The target is inosine-5-monophosphate dehydrogenase, possibly a single domain of it, and the binder is a minibinder of 67 residues.

Target sequence: MPTGIKVEDAMVTVVITAKPNQTVLDASKIMKEKNVGSVIICEGESPVGIVTREDIVNKVVSEDKIASKIMLKEIMNKNLVTCTPDCDISEAARMMSKNRYERLPIVSLGKLVGIISTREIAKVAPAVIEILTEHLRIEEPQNFEEETNEGECELCGNYAEKLYKINDKWTCESCKEEAREL

Starting binder sequence: QIDLDEYDEDDEELIEIAIPILKIYIRYMRKNGVPNTEGTQRLMRFLVRLEKIRDAIRERRRKAQQQ

All structures and effects described here were computed from models and their interface scores; none was measured in an experiment.

The effect of Y28I/L43I/F46L on binding is predicted to be negative. In the starting design, the first baseline, Tyr28 on helix 1 lies against the target's Thr118, Arg119 and Ala122. On helix 2, Leu43 meets the target's Ile129, and Phe46 covers Leu132, Thr133, Ile138 and Pro141. With the three substitutions the model no longer settles on a reliable bound arrangement, so the new side chains have no contacts to compare. A likely reason is that two aromatic rings are lost at once and nothing of similar size replaces them. The starting design remains the baseline.

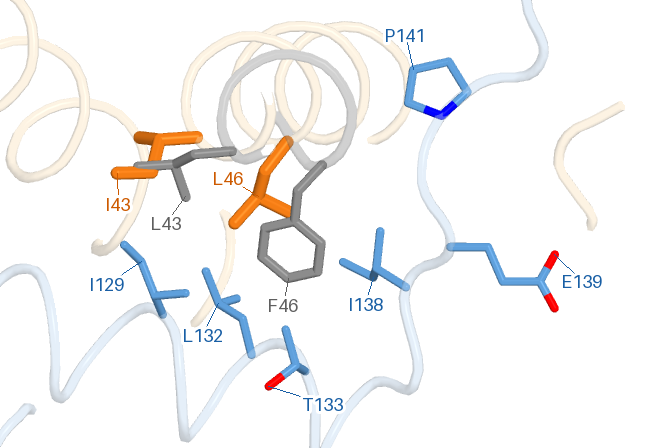
F46L and L43I on the binder, with the target's Ile129, Leu132, Thr133, Ile138, Glu139 and Pro141 in blue; the old side chains are gray and the new ones orange. Here and below, any dashes link polar atoms that lie close in one sampled model; the discussion ignores those that don't recur across predictions.

For this binder, F46T/L50Q is predicted to hinder binding. Both residues are on helix 2. Phe46 has the broad contact just described, while Leu50 only grazes the target's Leu132 and Ile138. Again the model gives no dependable placement for the variant. Both substitutions put a polar side chain where a hydrophobic one faced largely hydrophobic target residues, which probably weakens the packing. The two changes were made together, so their shares cannot be separated, and the baseline is unchanged.

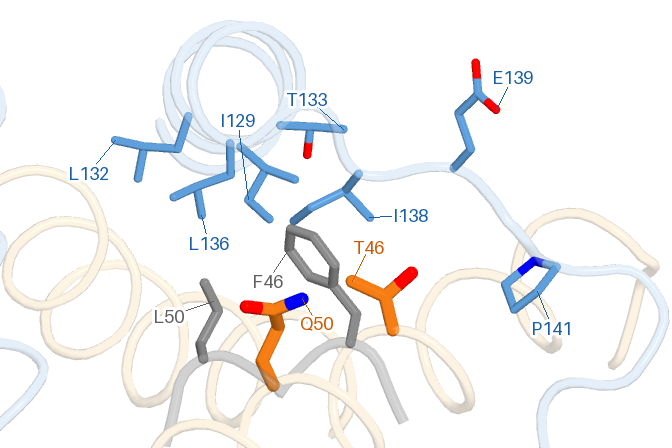
F46T and L50Q, shown with the target's Ile129, Leu132, Thr133, Leu136, Ile138, Glu139 and Pro141.

The E13R/L14V/R42Y variant should, by prediction, bind the target less tightly than the baseline. On helix 1, Glu13 has only marginal contact with the target's Pro2, and Leu14 packs against Ile131 and Leu132. On helix 2, Arg42 lies along Pro141, Gln142 and Phe144, and its side chain hydrogen-bonds to the backbone of Gln142 and Phe144. No trustworthy pose emerges for the variant. One plausible factor is that tyrosine lacks arginine's positive charge, which suits a stretch of target containing Glu139, Glu140 and Glu145. The baseline stays as it was.

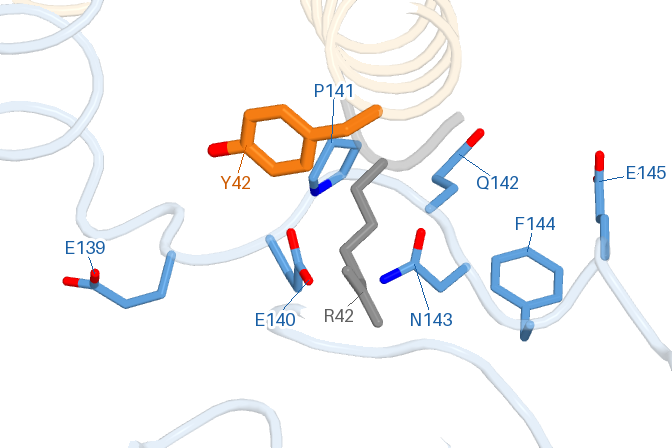
R42Y, shown with the target's Glu139, Glu140, Pro141, Gln142, Asn143, Phe144 and Glu145.

Carrying E13Q/L50Y, the binder is predicted to attach to the target much more firmly. Gln13 makes no lasting contact. Tyr50, in place of a leucine that hardly reached the target, hydrogen-bonds to both the side chain and the backbone of Thr133 and packs on Leu136 and Ile138. The pose also shifts: Arg27 and Arg45 gain hydrogen bonds to the backbone of Tyr101 and Pro141, while Leu14 leaves Ile131 and Ala18 leaves Leu132. Tyrosine probably suits this spot because it offers both an aromatic ring and a hydroxyl group, though the substitutions were not tested apart. This variant becomes the baseline.

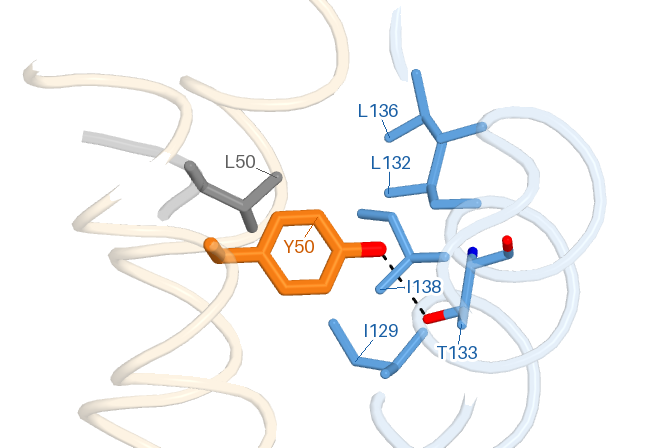
L50Y, shown with the target's Ile129, Leu132, Thr133, Leu136 and Ile138.

Introduced into this binder, R30S/Y50M/E51Q is a predicted setback for binding. In the baseline, Arg30 on helix 1 forms a salt bridge with the target's Glu154. On helix 2, Glu51 hydrogen-bonds to Thr148 and to the backbone of Asn149. Ser30 and Gln51 hold no stable contact. Met50 still packs on Leu132, Leu136 and Ile138 but loses both hydrogen bonds to Thr133. The shared feature is a loss of polar contacts, which may explain the result, although no single substitution can be blamed. The baseline is kept.

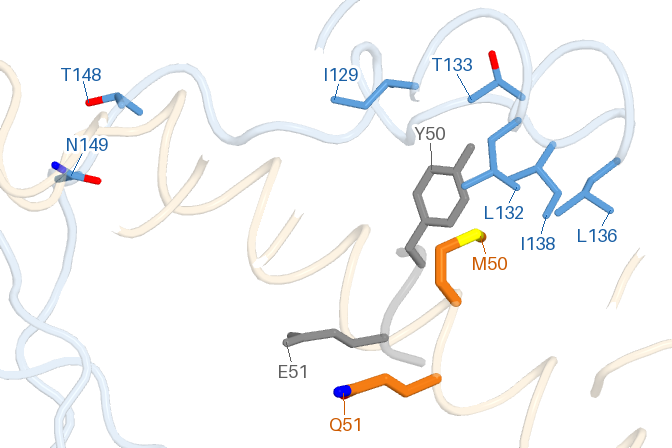
Y50M and E51Q, shown with the target's Ile129, Leu132, Thr133, Leu136, Ile138, Thr148 and Asn149.

The effect of Y25M/R54G on binding is predicted to be negative. Tyr25, on helix 1, packs against the target's Ala122, Ala125 and Pro126; Met25 keeps the last two and loses Ala122. Arg54, on helix 2, had only a slight contact with Asn149, and Gly54 has none. Phe46 also loses Ile138. Methionine has no aromatic ring, so it may fill this site less well. The baseline does not change.

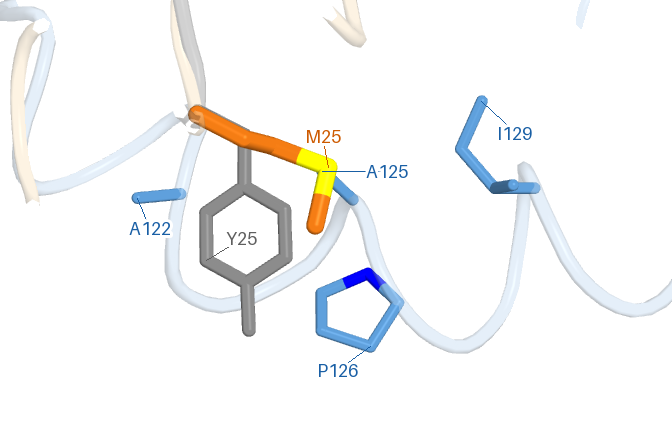
Y25M, shown with the target's Ala122, Ala125, Pro126 and Ile129.

For this binder, K23R/R42L is predicted to hinder binding severely. Lys23, on helix 1, forms a salt bridge with the target's Glu150, whereas Arg23 makes only passing contact with Ser97 and Glu150. Arg42 pairs with Glu140 in the baseline; Leu42 still rests on that residue but cannot form a salt bridge, being uncharged. That loss is a reasonable partial explanation. The contacts do not show why arginine, with the same charge as lysine, fails to keep the bridge at position 23. The baseline stands.

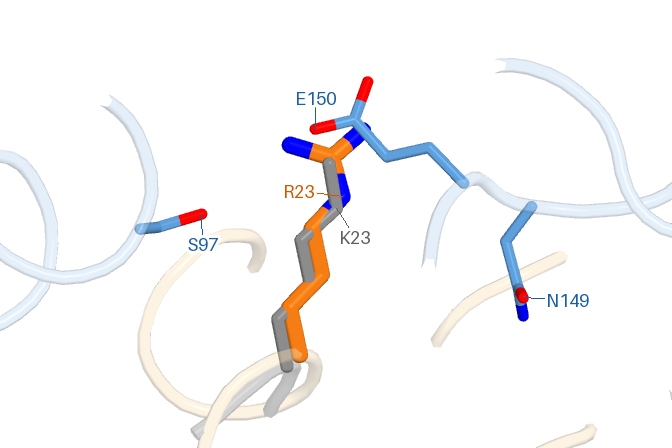
K23R, shown with the target's Ser97, Asn149 and Glu150.

The A18I/Y25M variant should, by prediction, bind the target far less tightly than the baseline. Both residues are on helix 1. Ala18 just meets the target's Ile129 and Leu132, and Ile18 packs on them more fully. Met25 again loses Ala122. Elsewhere, Tyr7 loses Leu136, Phe46 loses Ile138, and Tyr50 loses its hydrogen bond to the backbone of Thr133. The bulkier isoleucine may disturb the fit around it, so that its own added contact does not pay off. The baseline is retained.

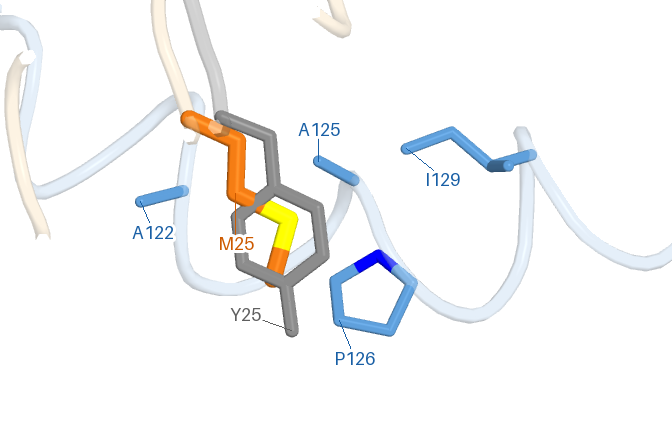
Y25M from the A18I/Y25M variant, shown with the target's Ala122, Ala125, Pro126 and Ile129.

Carrying L43F/F46L, the binder is predicted to attach to the target more firmly. Leu43 has no stable contact in the current baseline, while Phe43 packs on the target's Pro126 and Ile129. Leu46 gives up Thr133, Ile138 and Pro141 and keeps only Glu140. Arg49 gains a hydrogen bond to the backbone of Glu139, while Leu14 loses His135 and Ile24 loses Met96. The larger aromatic side chain at position 43 probably makes up for what position 46 gives away, but the pair was tested only together. This variant is the new baseline.

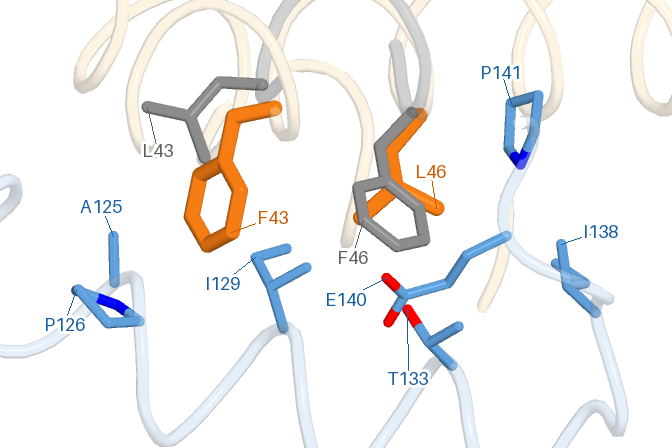
F46L and L43F, shown with the target's Ala125, Pro126, Ile129, Thr133, Ile138, Glu140 and Pro141.

Introduced into this binder, I17D/P20I/Y28E is a predicted improvement for binding. All three positions are on helix 1. Ile17 packs on the target's Pro2 and Ser90; Asp17 keeps Ser90 and adds packing and a salt bridge with Arg94. Residue 20 stays on Ala93 but exchanges Arg94 for Ser97. Glu28 keeps tyrosine's contacts with Thr118, Arg119 and Ala122 and adds a hydrogen bond to Thr118. Arg27 loses its hydrogen bond to the backbone of Tyr101. The attraction between Asp17 and Arg94 is a likely contributor, though the three effects cannot be separated. This variant is carried forward as the baseline.

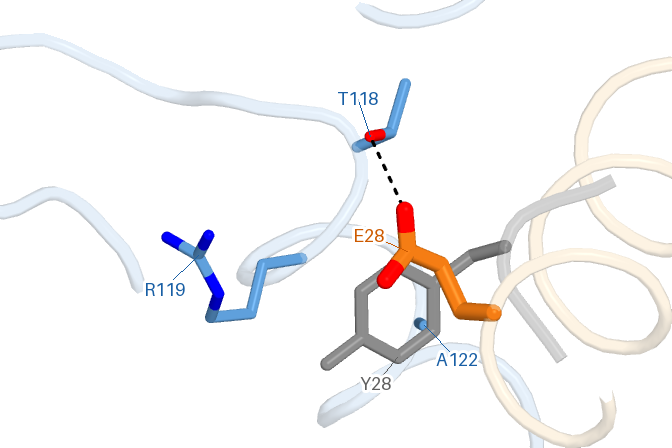
Y28E, shown with the target's Thr118, Arg119 and Ala122.

The effect of E28R/R42M on binding is predicted to be strongly negative. Glu28 hydrogen-bonds to the target's Thr118 and lies beside Arg119, and Arg42 holds its salt bridge with Glu140. The variant has no reliably modelled pose. Both substitutions work against charge pairing, which may be the cause: Arg28 brings a positive charge near Arg119, and Met42 has none to offer Glu140. The baseline remains in place.

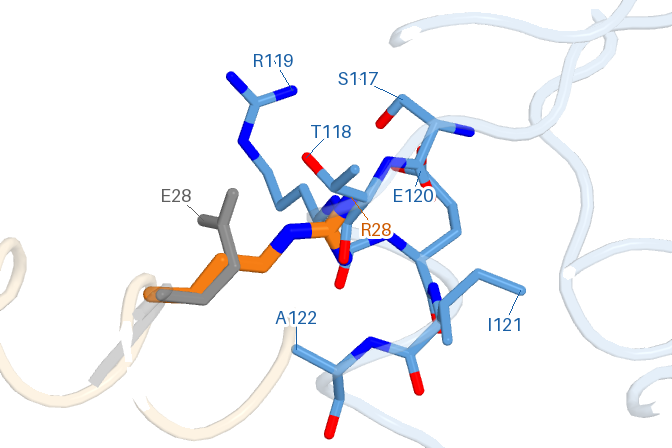
E28R, laid onto the earlier design's pose, with the target's Ser117, Thr118, Arg119, Glu120, Ile121 and Ala122.

For this binder, L14M/R30K is predicted to be roughly binding-neutral. On helix 1, Met14 keeps leucine's contacts with the target's Pro2 and Leu132 and adds His135 and Leu136. Residue 30 has no stable contact as either arginine or lysine. Ile20 gains Arg94, but Phe43 loses Ile129. Both substitutions are conservative, one between hydrophobic residues and one between positive ones, which fits the small effect. The variant is not adopted.

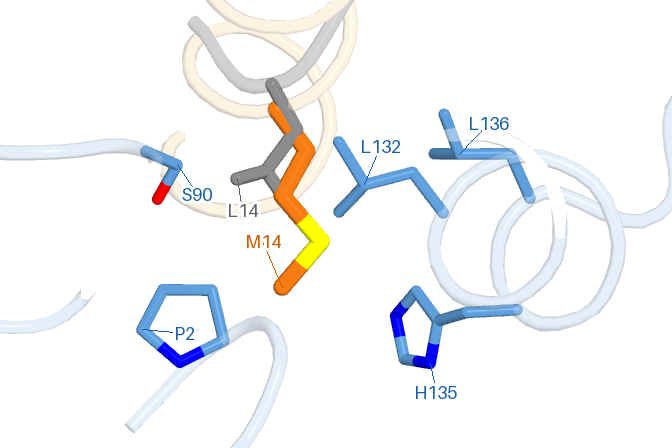
L14M, shown with the target's Pro2, Ser90, Leu132, His135 and Leu136.

The L22F/I53E variant should, by prediction, bind the target less tightly than the baseline. On helix 1, Phe22 packs on the target's Ile129 just as Leu22 did. On helix 2, Ile53 packs on Ile138, but Glu53 makes no lasting contact. Arg45 loses Phe144 and its hydrogen bond to the backbone of Pro141, and Met44 also loses Phe144. A charged glutamate is a poor partner for hydrophobic Ile138, a probable part of the cause. The baseline is unaltered.

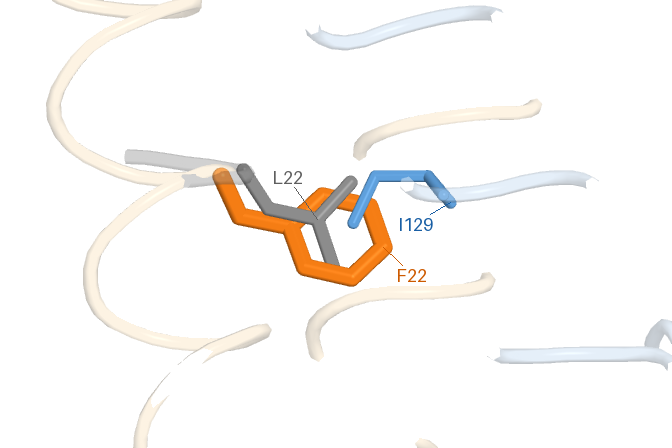
L22F, shown with the target's Ile129.

Carrying R45Y/Y50W, the binder is predicted to attach to the target less firmly. Both residues are on helix 2. Arg45 packs along the target's Pro141, Gln142, Asn143 and Phe144 and hydrogen-bonds to the backbone of Pro141; Tyr45 keeps none of this. Trp50 packs on Thr133 and Leu136 but loses Ile138 and both hydrogen bonds to Thr133. The pose shifts, and Asp11 loses its hydrogen bond to His135. Tryptophan keeps an aromatic ring but lacks tyrosine's hydroxyl, which may matter here. The baseline holds.

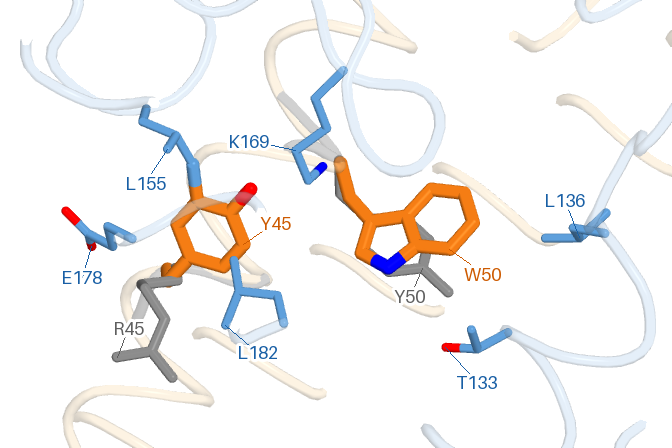
R45Y and Y50W, with the old binder laid onto the new pose and the target's Thr133, Leu136, Leu155, Lys169, Glu178 and Leu182.

Introduced into this binder, E6Q/R42K/F43H is predicted to be a nearly neutral change for binding. Residue 6, in the loop before helix 1, has only light contact with the target either way. Lys42 still packs on Glu140, though without a recognized salt bridge, and His43 keeps Pro126 but loses Ile129. Leu14 gains Leu136 and Leu46 gains Pro141, while Lys52 loses Glu145. Lysine's retained positive charge may help keep the effect small. The baseline is not replaced.

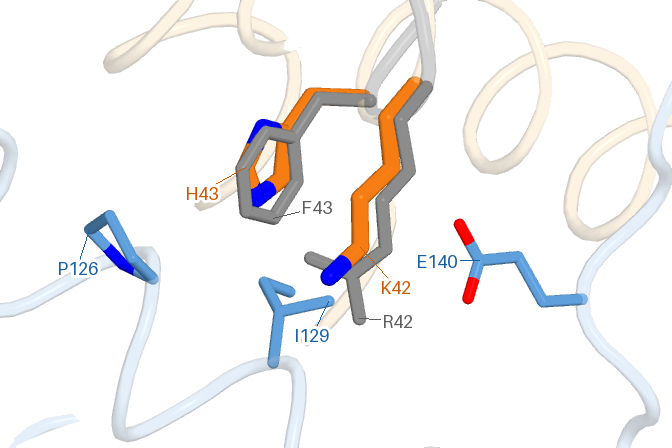
F43H and R42K, shown with the target's Pro126, Ile129 and Glu140.

The best design overall is therefore the I17D/P20I/Y28E variant, which also carries E13Q, L50Y, L43F and F46L. It is predicted to bind far more strongly than the starting design.

Best binder sequence: QIDLDEYDEDDEQLIEDAIIILKIYIREMRKNGVPNTEGTQRFMRLLVRYEKIRDAIRERRRKAQQQ

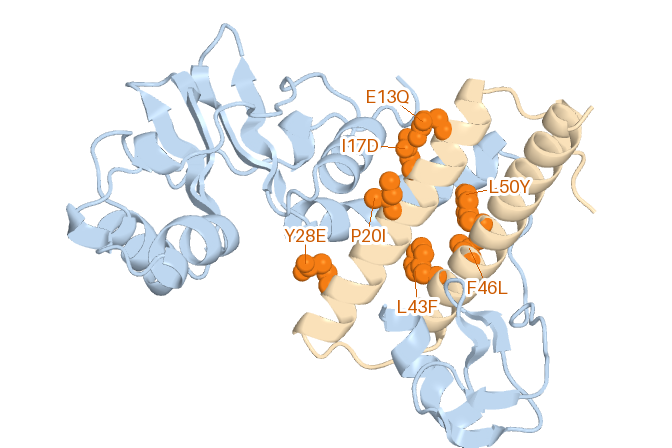
The whole complex, with the target in pale blue, the binder in pale orange, and the side chains that differ from the starting design as orange spheres.

The predictions favor a binder that matches this target's mix of hydrophobic and charged residues. On helix 2, position 50 favors tyrosine, which packs on Leu136 and Ile138 and hydrogen-bonds to Thr133; glutamine, methionine and tryptophan all appear in weaker variants. Position 42 favors a positive charge near Glu140: lysine is tolerated in company, while tyrosine, leucine and methionine accompany losses. Arginine at 45 and isoleucine at 53 also seem worth keeping. Position 43 appears to suit a ring against Pro126, and leucine is acceptable at 46 when phenylalanine is at 43.

On helix 1, position 25 favors tyrosine over methionine, position 17 an aspartate facing Arg94, and position 28 a glutamate near Thr118 and Arg119. Position 14 accepts leucine or methionine. Things to avoid are polar or charged side chains against Ile138, a positive charge beside Arg119, and probably extra bulk at position 18. Most substitutions were tested in combination, so these preferences are tentative for any single position.